# Mutating a nanobody against a VapC family toxin

The nanobody covers a mostly helical surface on a VapC family toxin from a Verrucomicrobiaceae type II toxin-antitoxin system. Alanines, leucine and proline form a nonpolar patch there, flanked by a lysine and an aspartate.

Target sequence: MSVCADTGFIVKLYLKEANSPQALALLASLSPPIFVTTWHVLEVSNAIQRAVFVGGITPAQASQLLSIFDSDLRNGVFNLVEIDHDAVLELARRLTLNHTPVIGTRSLDVLHVASAIELEATDFVSFDQRQRDAAKAEGLNILP

Starting nanobody: EVQLVESGGGLVQAGGSLRLSCVASGITNVFNAAAWYRQPPGNERDWVATIVDDETFYADSVKGRFTVSRDNAKNTLYLQMNSLEPEDTATYYCWDFKFRIWGQGTLVTVSS

Backbone model:
Amino acid sequence: MSVCADTGFIVKLYLKEANSPQALALLASLSPPIFVTTWHVLEVSNAIQRAVFVGGITPAQASQLLSIFDSDLRNGVFNLVEIDHDAVLELARRLTLNHTPVIGTRSLDVLHVASAIELEATDFVSFDQRQRDAAKAEGLNILP
Amino acid sequence: EVQLVESGGGLVQAGGSLRLSCVASGITNVFNAAAWYRQPPGNERDWVATIVDDETFYADSVKGRFTVSRDNAKNTLYLQMNSLEPEDTATYYCWDFKFRIWGQGTLVTVSS
Repeated sequence: MSVCADTGFIVKLYLKEANSPQALALLASLSPPIFVTTWHVLEVSNAIQRAVFVGGITPAQASQLLSIFDSDLRNGVFNLVEIDHDAVLELARRLTLNHTPVIGTRSLDVLHVASAIELEATDFVSFDQRQRDAAKAEGLNILP
Repeated sequence: EVQLVESGGGLVQAGGSLRLSCVASGITNVFNAAAWYRQPPGNERDWVATIVDDETFYADSVKGRFTVSRDNAKNTLYLQMNSLEPEDTATYYCWDFKFRIWGQGTLVTVSS
């Protein structure tokens, strides 16, 4: 069992949102750790800093959350893996051509699905209906 | 010094019940997001149950038989285990998501 996720799932582990309890419980249930890429690292960091911009947290709180996220990466809470970025982007373009007219996925949505396929994941974690639909169409098992 | 200490394990016959406790010392506001795991002999650690705020979540293998709860006044996390089966034999560990700390484990042995 190899599991990938969208960034929205990971963000719920650090920023309290409606599905945060479900996200923590799902993370706890998974073994081995979820694969993450440098794109997830960028997007999670961006989401935490945007929470400052919108007034949801202070800069000091964001600094603390970023420190915790960095520590989780070092301690193997997630499995940070290398990917072939060009191959993923090429696959993401094919996913956009095939799925976006029907599902309405955005560029980063198809990027995460393409990354999961390139990593040969069996499962994909997302609470976003568009990404869930795209991943299911590509033969991934959807979690939750 | 922050520590989590599990207790309440022991030998019990199949069909019996046990209540495990996990007590935190050296911290407060603990177990808002916490979990129980178990490690059967010779196997990897498996997730059992999670509590986050007022919501609880269970592995399919224990759903309906086990209940996770906490008592904030006592800094204690509980796992009530009913209708125990030999397959529940394992060392049980508690985990706190906020503080990223494990307990030391308590052994549960279920005899047939």

All structures and binding outcomes here are computed predictions of the interface, untested by experiment. Residues are numbered sequentially along each chain, without an antibody numbering scheme.

In the starting model, the nanobody's CDR2 loop lies along the target helix around Pro21 and Ala25, while its framework residues Tyr37 and Trp47 meet target Ala28. CDR3 reaches toward target Leu24 and Asp72. Each candidate is built from and compared with the reference, the best design so far, which is initially the starting nanobody.

## 1. Arginine 100 to tyrosine

Mutating arginine 100 to tyrosine in CDR3 is predicted to impair binding greatly. The arginine forms a salt bridge with target Asp72, which a neutral ring cannot reproduce. The candidate has no reliable docked position, and the reference stays.

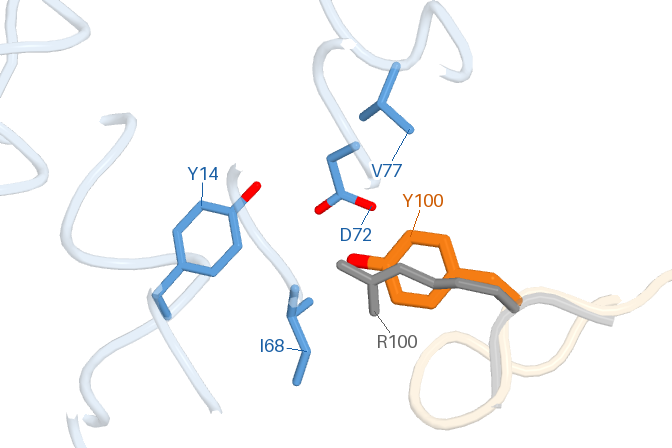
Arginine 100 to tyrosine is overlaid on the reference pose, with the old side chain gray, the new one orange, and target Tyr14, Ile68, Asp72 and Val77 blue. Dashes in these pictures mark polar contacts in a single prediction; a bond that most other predictions lack is treated as absent in the text.

## 2. Asparagine 32 to tyrosine

In CDR1, asparagine 32 to tyrosine is predicted to impair binding. The asparagine has no persistent target contact, and the tyrosine only grazes target Lys16, apparently adding bulk for little return. The mutation is dropped.

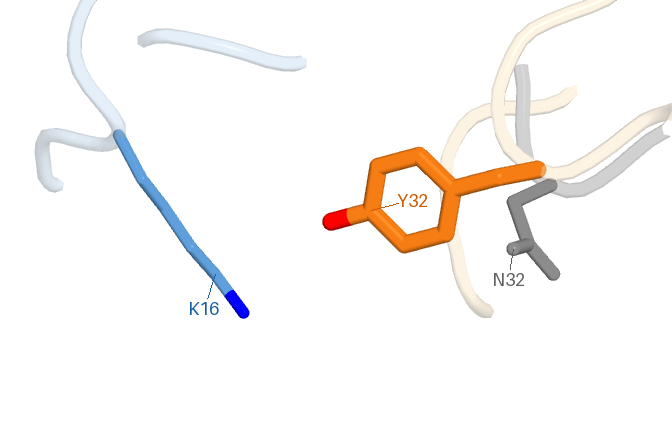
Asparagine 32 to tyrosine is shown with target Lys16.

## 3. Threonine 50 to isoleucine

A large impairment of binding is predicted for threonine 50 to isoleucine in CDR2. The threonine rests against target Ala25, whereas the candidate cannot be placed with confidence. Isoleucine may be too bulky here, or the hydroxyl may matter. Threonine stays.

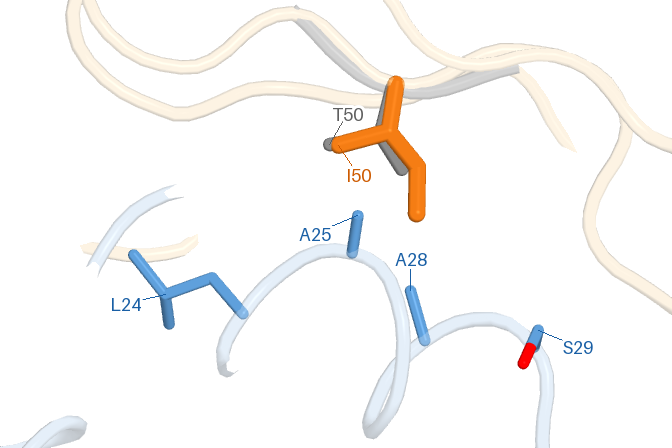
Threonine 50 to isoleucine is overlaid on the reference pose beside target Leu24, Ala25, Ala28 and Ser29.

## 4. Threonine 50 to isoleucine, arginine 100 to glycine

Combining threonine 50 to isoleucine with arginine 100 to glycine is predicted to impair binding severely. The partners of target Ala25 and Asp72 both change, and no dependable pose emerges. Since isoleucine alone is already damaging, glycine's share is unknown. Neither is kept.

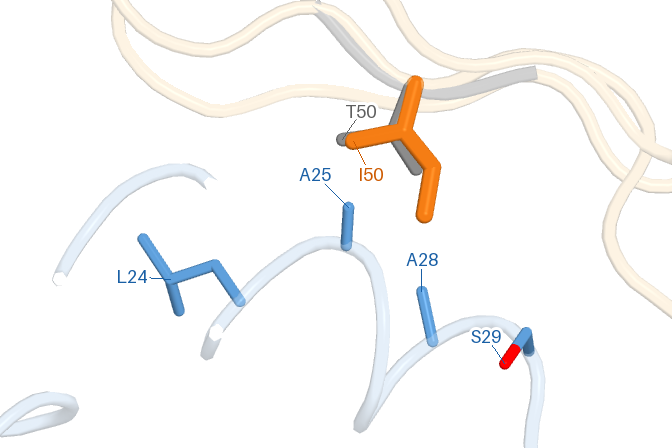
Threonine 50 to isoleucine appears on the reference pose with target Leu24, Ala25, Ala28 and Ser29.

## 5. Phenylalanine 31 to glycine, asparagine 32 to tyrosine

Together, phenylalanine 31 to glycine and asparagine 32 to tyrosine are predicted to impair binding. Neither original CDR1 residue steadily touches the target, nor does the glycine, but the tyrosine now leans on target Lys16 and Leu24. These added contacts do not explain the decline. The reference stands.

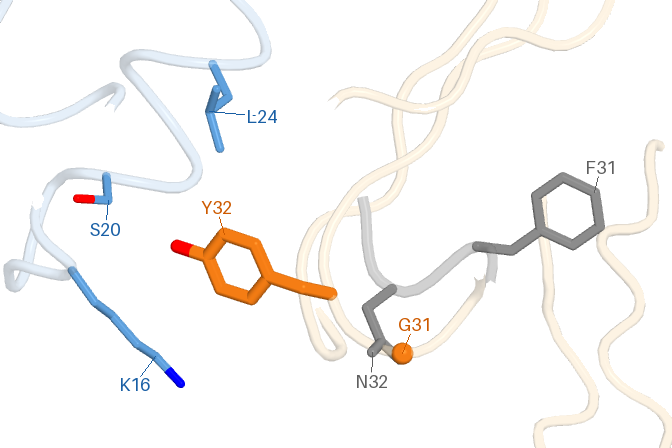
Phenylalanine 31 to glycine and asparagine 32 to tyrosine are shown with target Lys16, Ser20 and Leu24.

## 6. Valine 52 to tyrosine

Changing valine 52 to tyrosine in CDR2 is predicted to impair binding sharply. The ring keeps valine's contacts with target Pro21 and Leu24 and adds Ser20, but binder Phe97 loses touch with target Ala28. The larger side chain may shift how the nanobody sits. Valine remains.

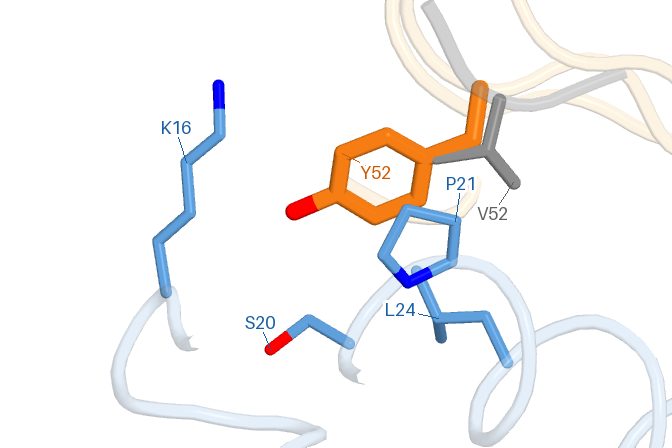
Valine 52 to tyrosine is shown with target Lys16, Ser20, Pro21 and Leu24.

## 7. Arginine 100 to leucine

Arginine 100 to leucine is predicted to impair binding greatly and is discarded. Leucine resembles arginine's nonpolar stem but offers no charge to target Asp72, which may be why the docking becomes uncertain.

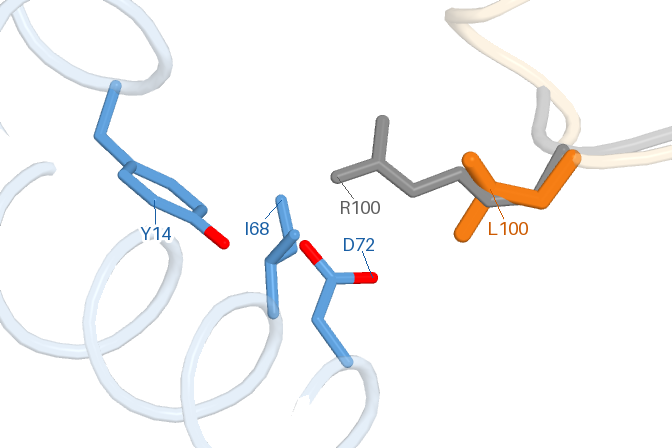
Arginine 100 to leucine is overlaid on the reference pose near target Tyr14, Ile68 and Asp72.

## 8. Phenylalanine 99 to tyrosine

In CDR3, phenylalanine 99 to tyrosine is predicted to leave binding essentially unchanged. Neither ring makes lasting contact with the target, so the added hydroxyl presumably finds no partner there. The reference keeps phenylalanine.

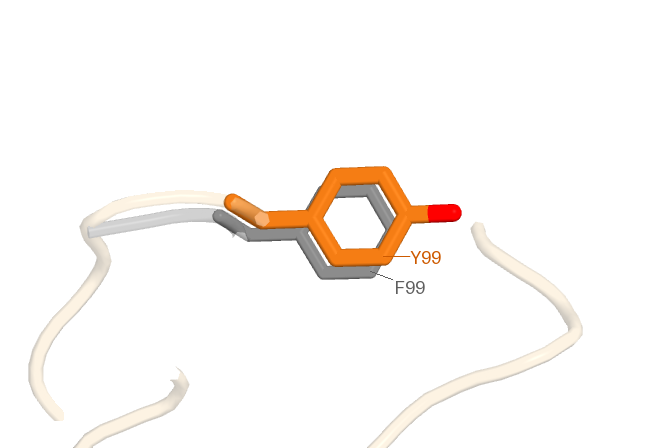
Phenylalanine 99 to tyrosine is shown with no target residue close enough to draw.

## 9. Threonine 50 to alanine, arginine 100 to alanine

Pairing threonine 50 to alanine with arginine 100 to alanine is predicted to impair binding severely. The side chains that meet target Ala25 and Asp72 are both shortened, and the model offers no trustworthy placement. Their effects cannot be separated, and both mutations are dropped.

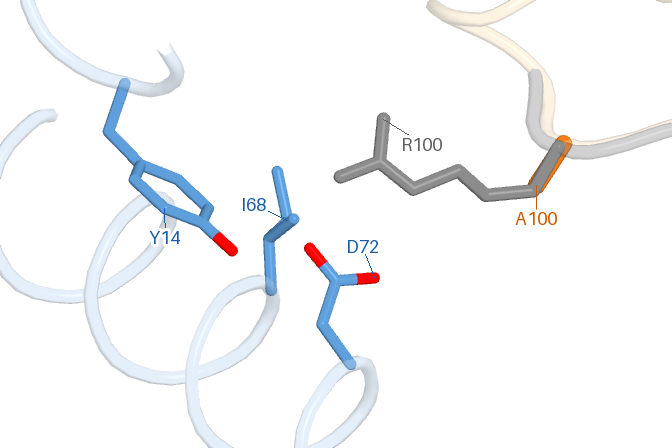
Arginine 100 to alanine appears on the reference pose with target Tyr14, Ile68 and Asp72.

## 10. Asparagine 32 to tyrosine, phenylalanine 97 to tryptophan

The combination of asparagine 32 to tyrosine and phenylalanine 97 to tryptophan is predicted to improve binding. In CDR3, the phenylalanine touches target Leu24 and Ala28. Tryptophan spreads across target Leu24, Leu27 and Val77 and hydrogen-bonds to the backbone of target Leu13. The tyrosine only brushes target Lys16, whose salt bridge with binder Asp53 disappears.

Candidate 2 has the tyrosine alone and fares worse, so the gain points to tryptophan, whose broader ring probably covers this nonpolar patch better. Both mutations enter the new reference.

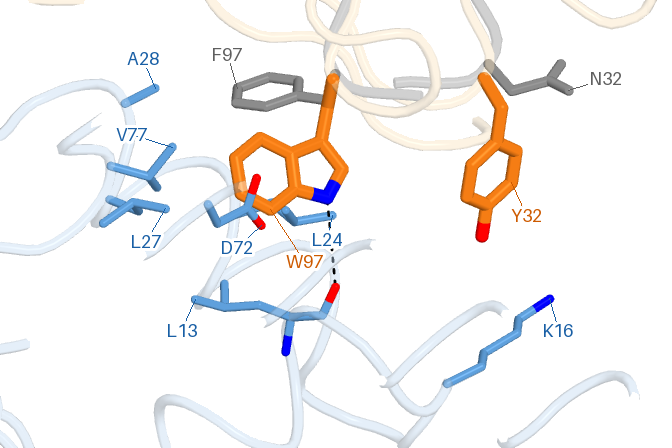
Phenylalanine 97 to tryptophan and asparagine 32 to tyrosine are shown with target residues including Leu13, Lys16, Leu24, Leu27 and Val77.

## 11. Tyrosine 32 to aspartate

Mutating tyrosine 32 to aspartate is predicted to improve binding. The glancing contact with target Lys16 goes and aspartate makes no steady contact of its own, but binder Asp53 regains its salt bridge to that lysine. Removing the ring may give this pair room, and extra negative charge nearby could help. This candidate becomes the reference.

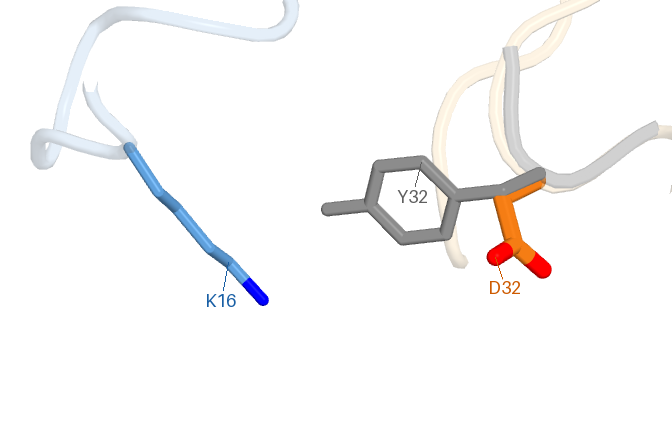
Tyrosine 32 to aspartate is shown with target Lys16.

## 12. Glutamate 55 to histidine

Improved binding is predicted for glutamate 55 to histidine in CDR2. Both side chains lie against target Pro21, so the contacts alone do not explain the gain, though an aromatic ring may suit proline better than a carboxylate does. Histidine joins the reference.

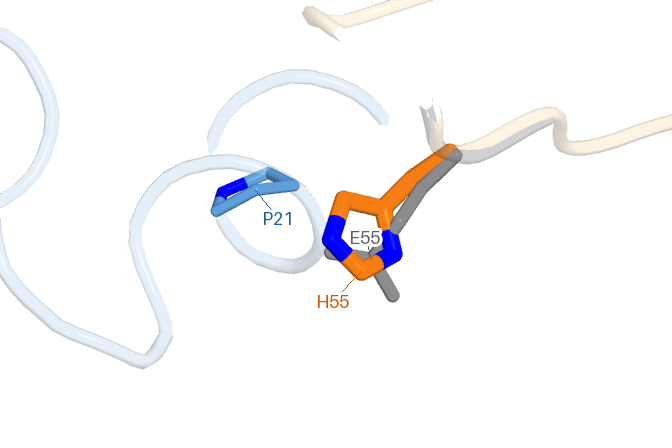
Glutamate 55 to histidine is shown with target Pro21.

## 13. Tryptophan 97 to phenylalanine, phenylalanine 99 to asparagine

Tryptophan 97 to phenylalanine, together with phenylalanine 99 to asparagine, is predicted to impair binding greatly. The smaller ring at 97 keeps target Leu24 but trades Leu27 and Val77 for Ala28. Binder position 99 has no steady contact either way. Lost packing is a plausible cause, although the asparagine may also contribute. Neither mutation is retained.

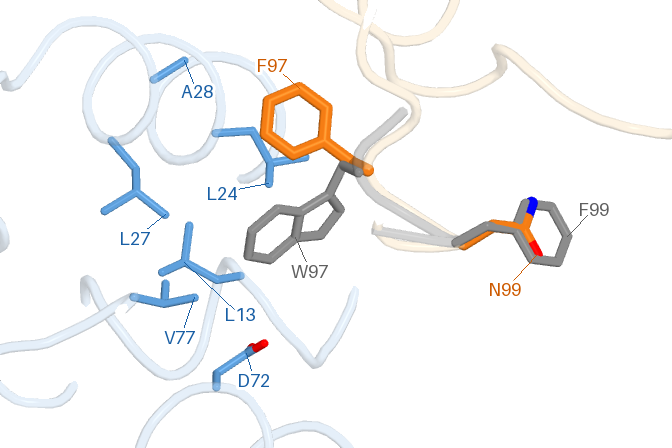
Tryptophan 97 to phenylalanine and phenylalanine 99 to asparagine are shown with target residues including Leu24, Leu27, Ala28 and Val77.

## 14. Valine 52 to tyrosine, arginine 100 to asparagine

Making both valine 52 to tyrosine and arginine 100 to asparagine is predicted to impair binding sharply. The tyrosine adds target Lys16 and Ser20 to valine's contacts, and binder Trp97 gains target Leu13 and Tyr14. However, the salt bridge to target Asp72 gives way to faint contact with target Asn75 and Val77. The wider packing apparently cannot offset the lost charge, the added bulk, or both. The reference holds.

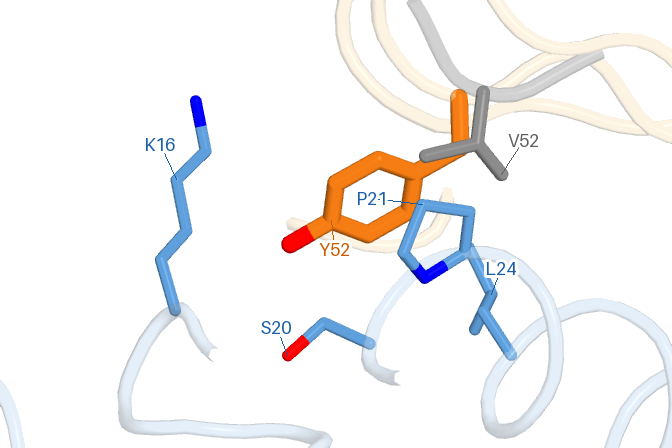
Valine 52 to tyrosine appears beside target Lys16, Ser20, Pro21 and Leu24.

## 15. Phenylalanine 57 to leucine

In CDR2, phenylalanine 57 to leucine is predicted to impair binding severely. The ring spans target Pro21, Gln22 and Ala25, a stretch that the smaller, branched leucine may be unable to cover. The candidate's pose is uncertain, and phenylalanine stays.

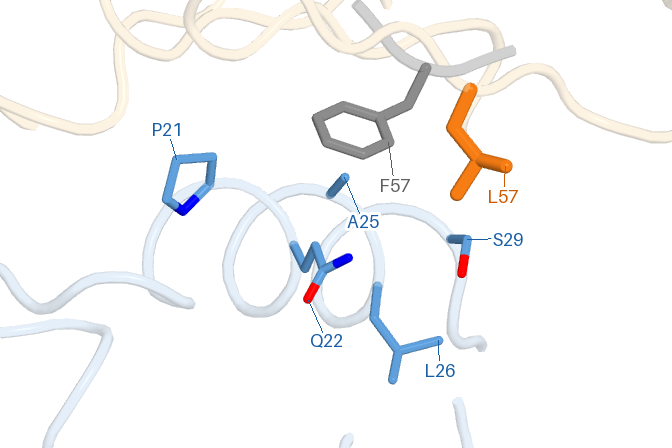
Phenylalanine 57 to leucine is shown with target residues including Pro21, Gln22 and Ala25.

## 16. Arginine 100 to glutamate

Greatly impaired binding is predicted for arginine 100 to glutamate. Reversing the charge probably turns attraction to target Asp72 into repulsion, and no reliable complex is modelled. Arginine is retained.

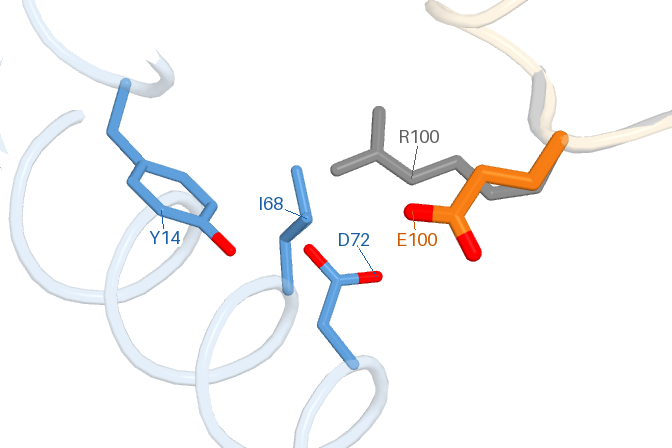
Arginine 100 to glutamate is overlaid on the reference pose near target Tyr14, Ile68 and Asp72.

## The final design

Candidate 12 is the best overall: EVQLVESGGGLVQAGGSLRLSCVASGITNVFDAAAWYRQPPGNERDWVATIVDDHTFYADSVKGRFTVSRDNAKNTLYLQMNSLEPEDTATYYCWDWKFRIWGQGTLVTVSS

It carries asparagine 32 to aspartate, glutamate 55 to histidine and phenylalanine 97 to tryptophan. Together they are predicted to improve binding greatly over the start, with a confidently modelled interface. The hydrogen bond from binder Trp97 to target Leu13 does not persist in this model, but the nonpolar packing does.

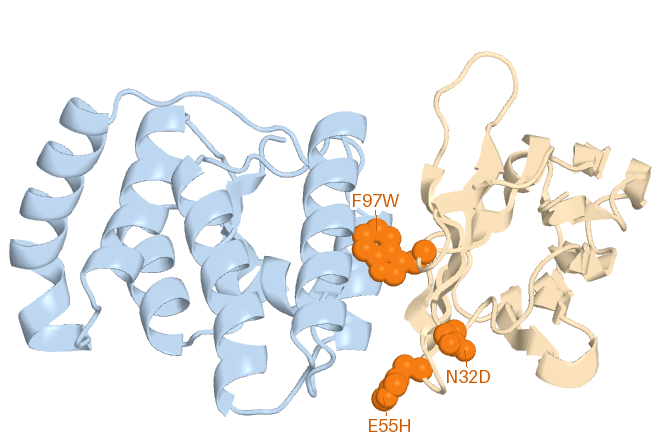
The final complex shows the target in pale blue, the binder in pale orange, and side chains that differ from the start as orange spheres.

## What this target wants from a binder

The predictions favor closely fitted nonpolar packing flanked by salt bridges. In CDR3, that means a broad Trp97 against target Leu24, Leu27 and Val77, and a positive Arg100 facing target Asp72.

In CDR2, they favor compact Thr50 and Val52 against the helix, aromatic His55 and Phe57 at target Pro21, and a negative Asp53 free to pair with target Lys16. Framework Tyr37 hydrogen-bonds to the backbone of target Ala28, while binder Trp47 covers target Ala28 and Ser29. Binder positions 37, 47 and 53 are never mutated, so their preferences are untested.

The predictions argue against replacing binder Arg100, enlarging positions 50 or 52, shrinking Phe57, or placing tyrosine at 32, even where the change adds contacts.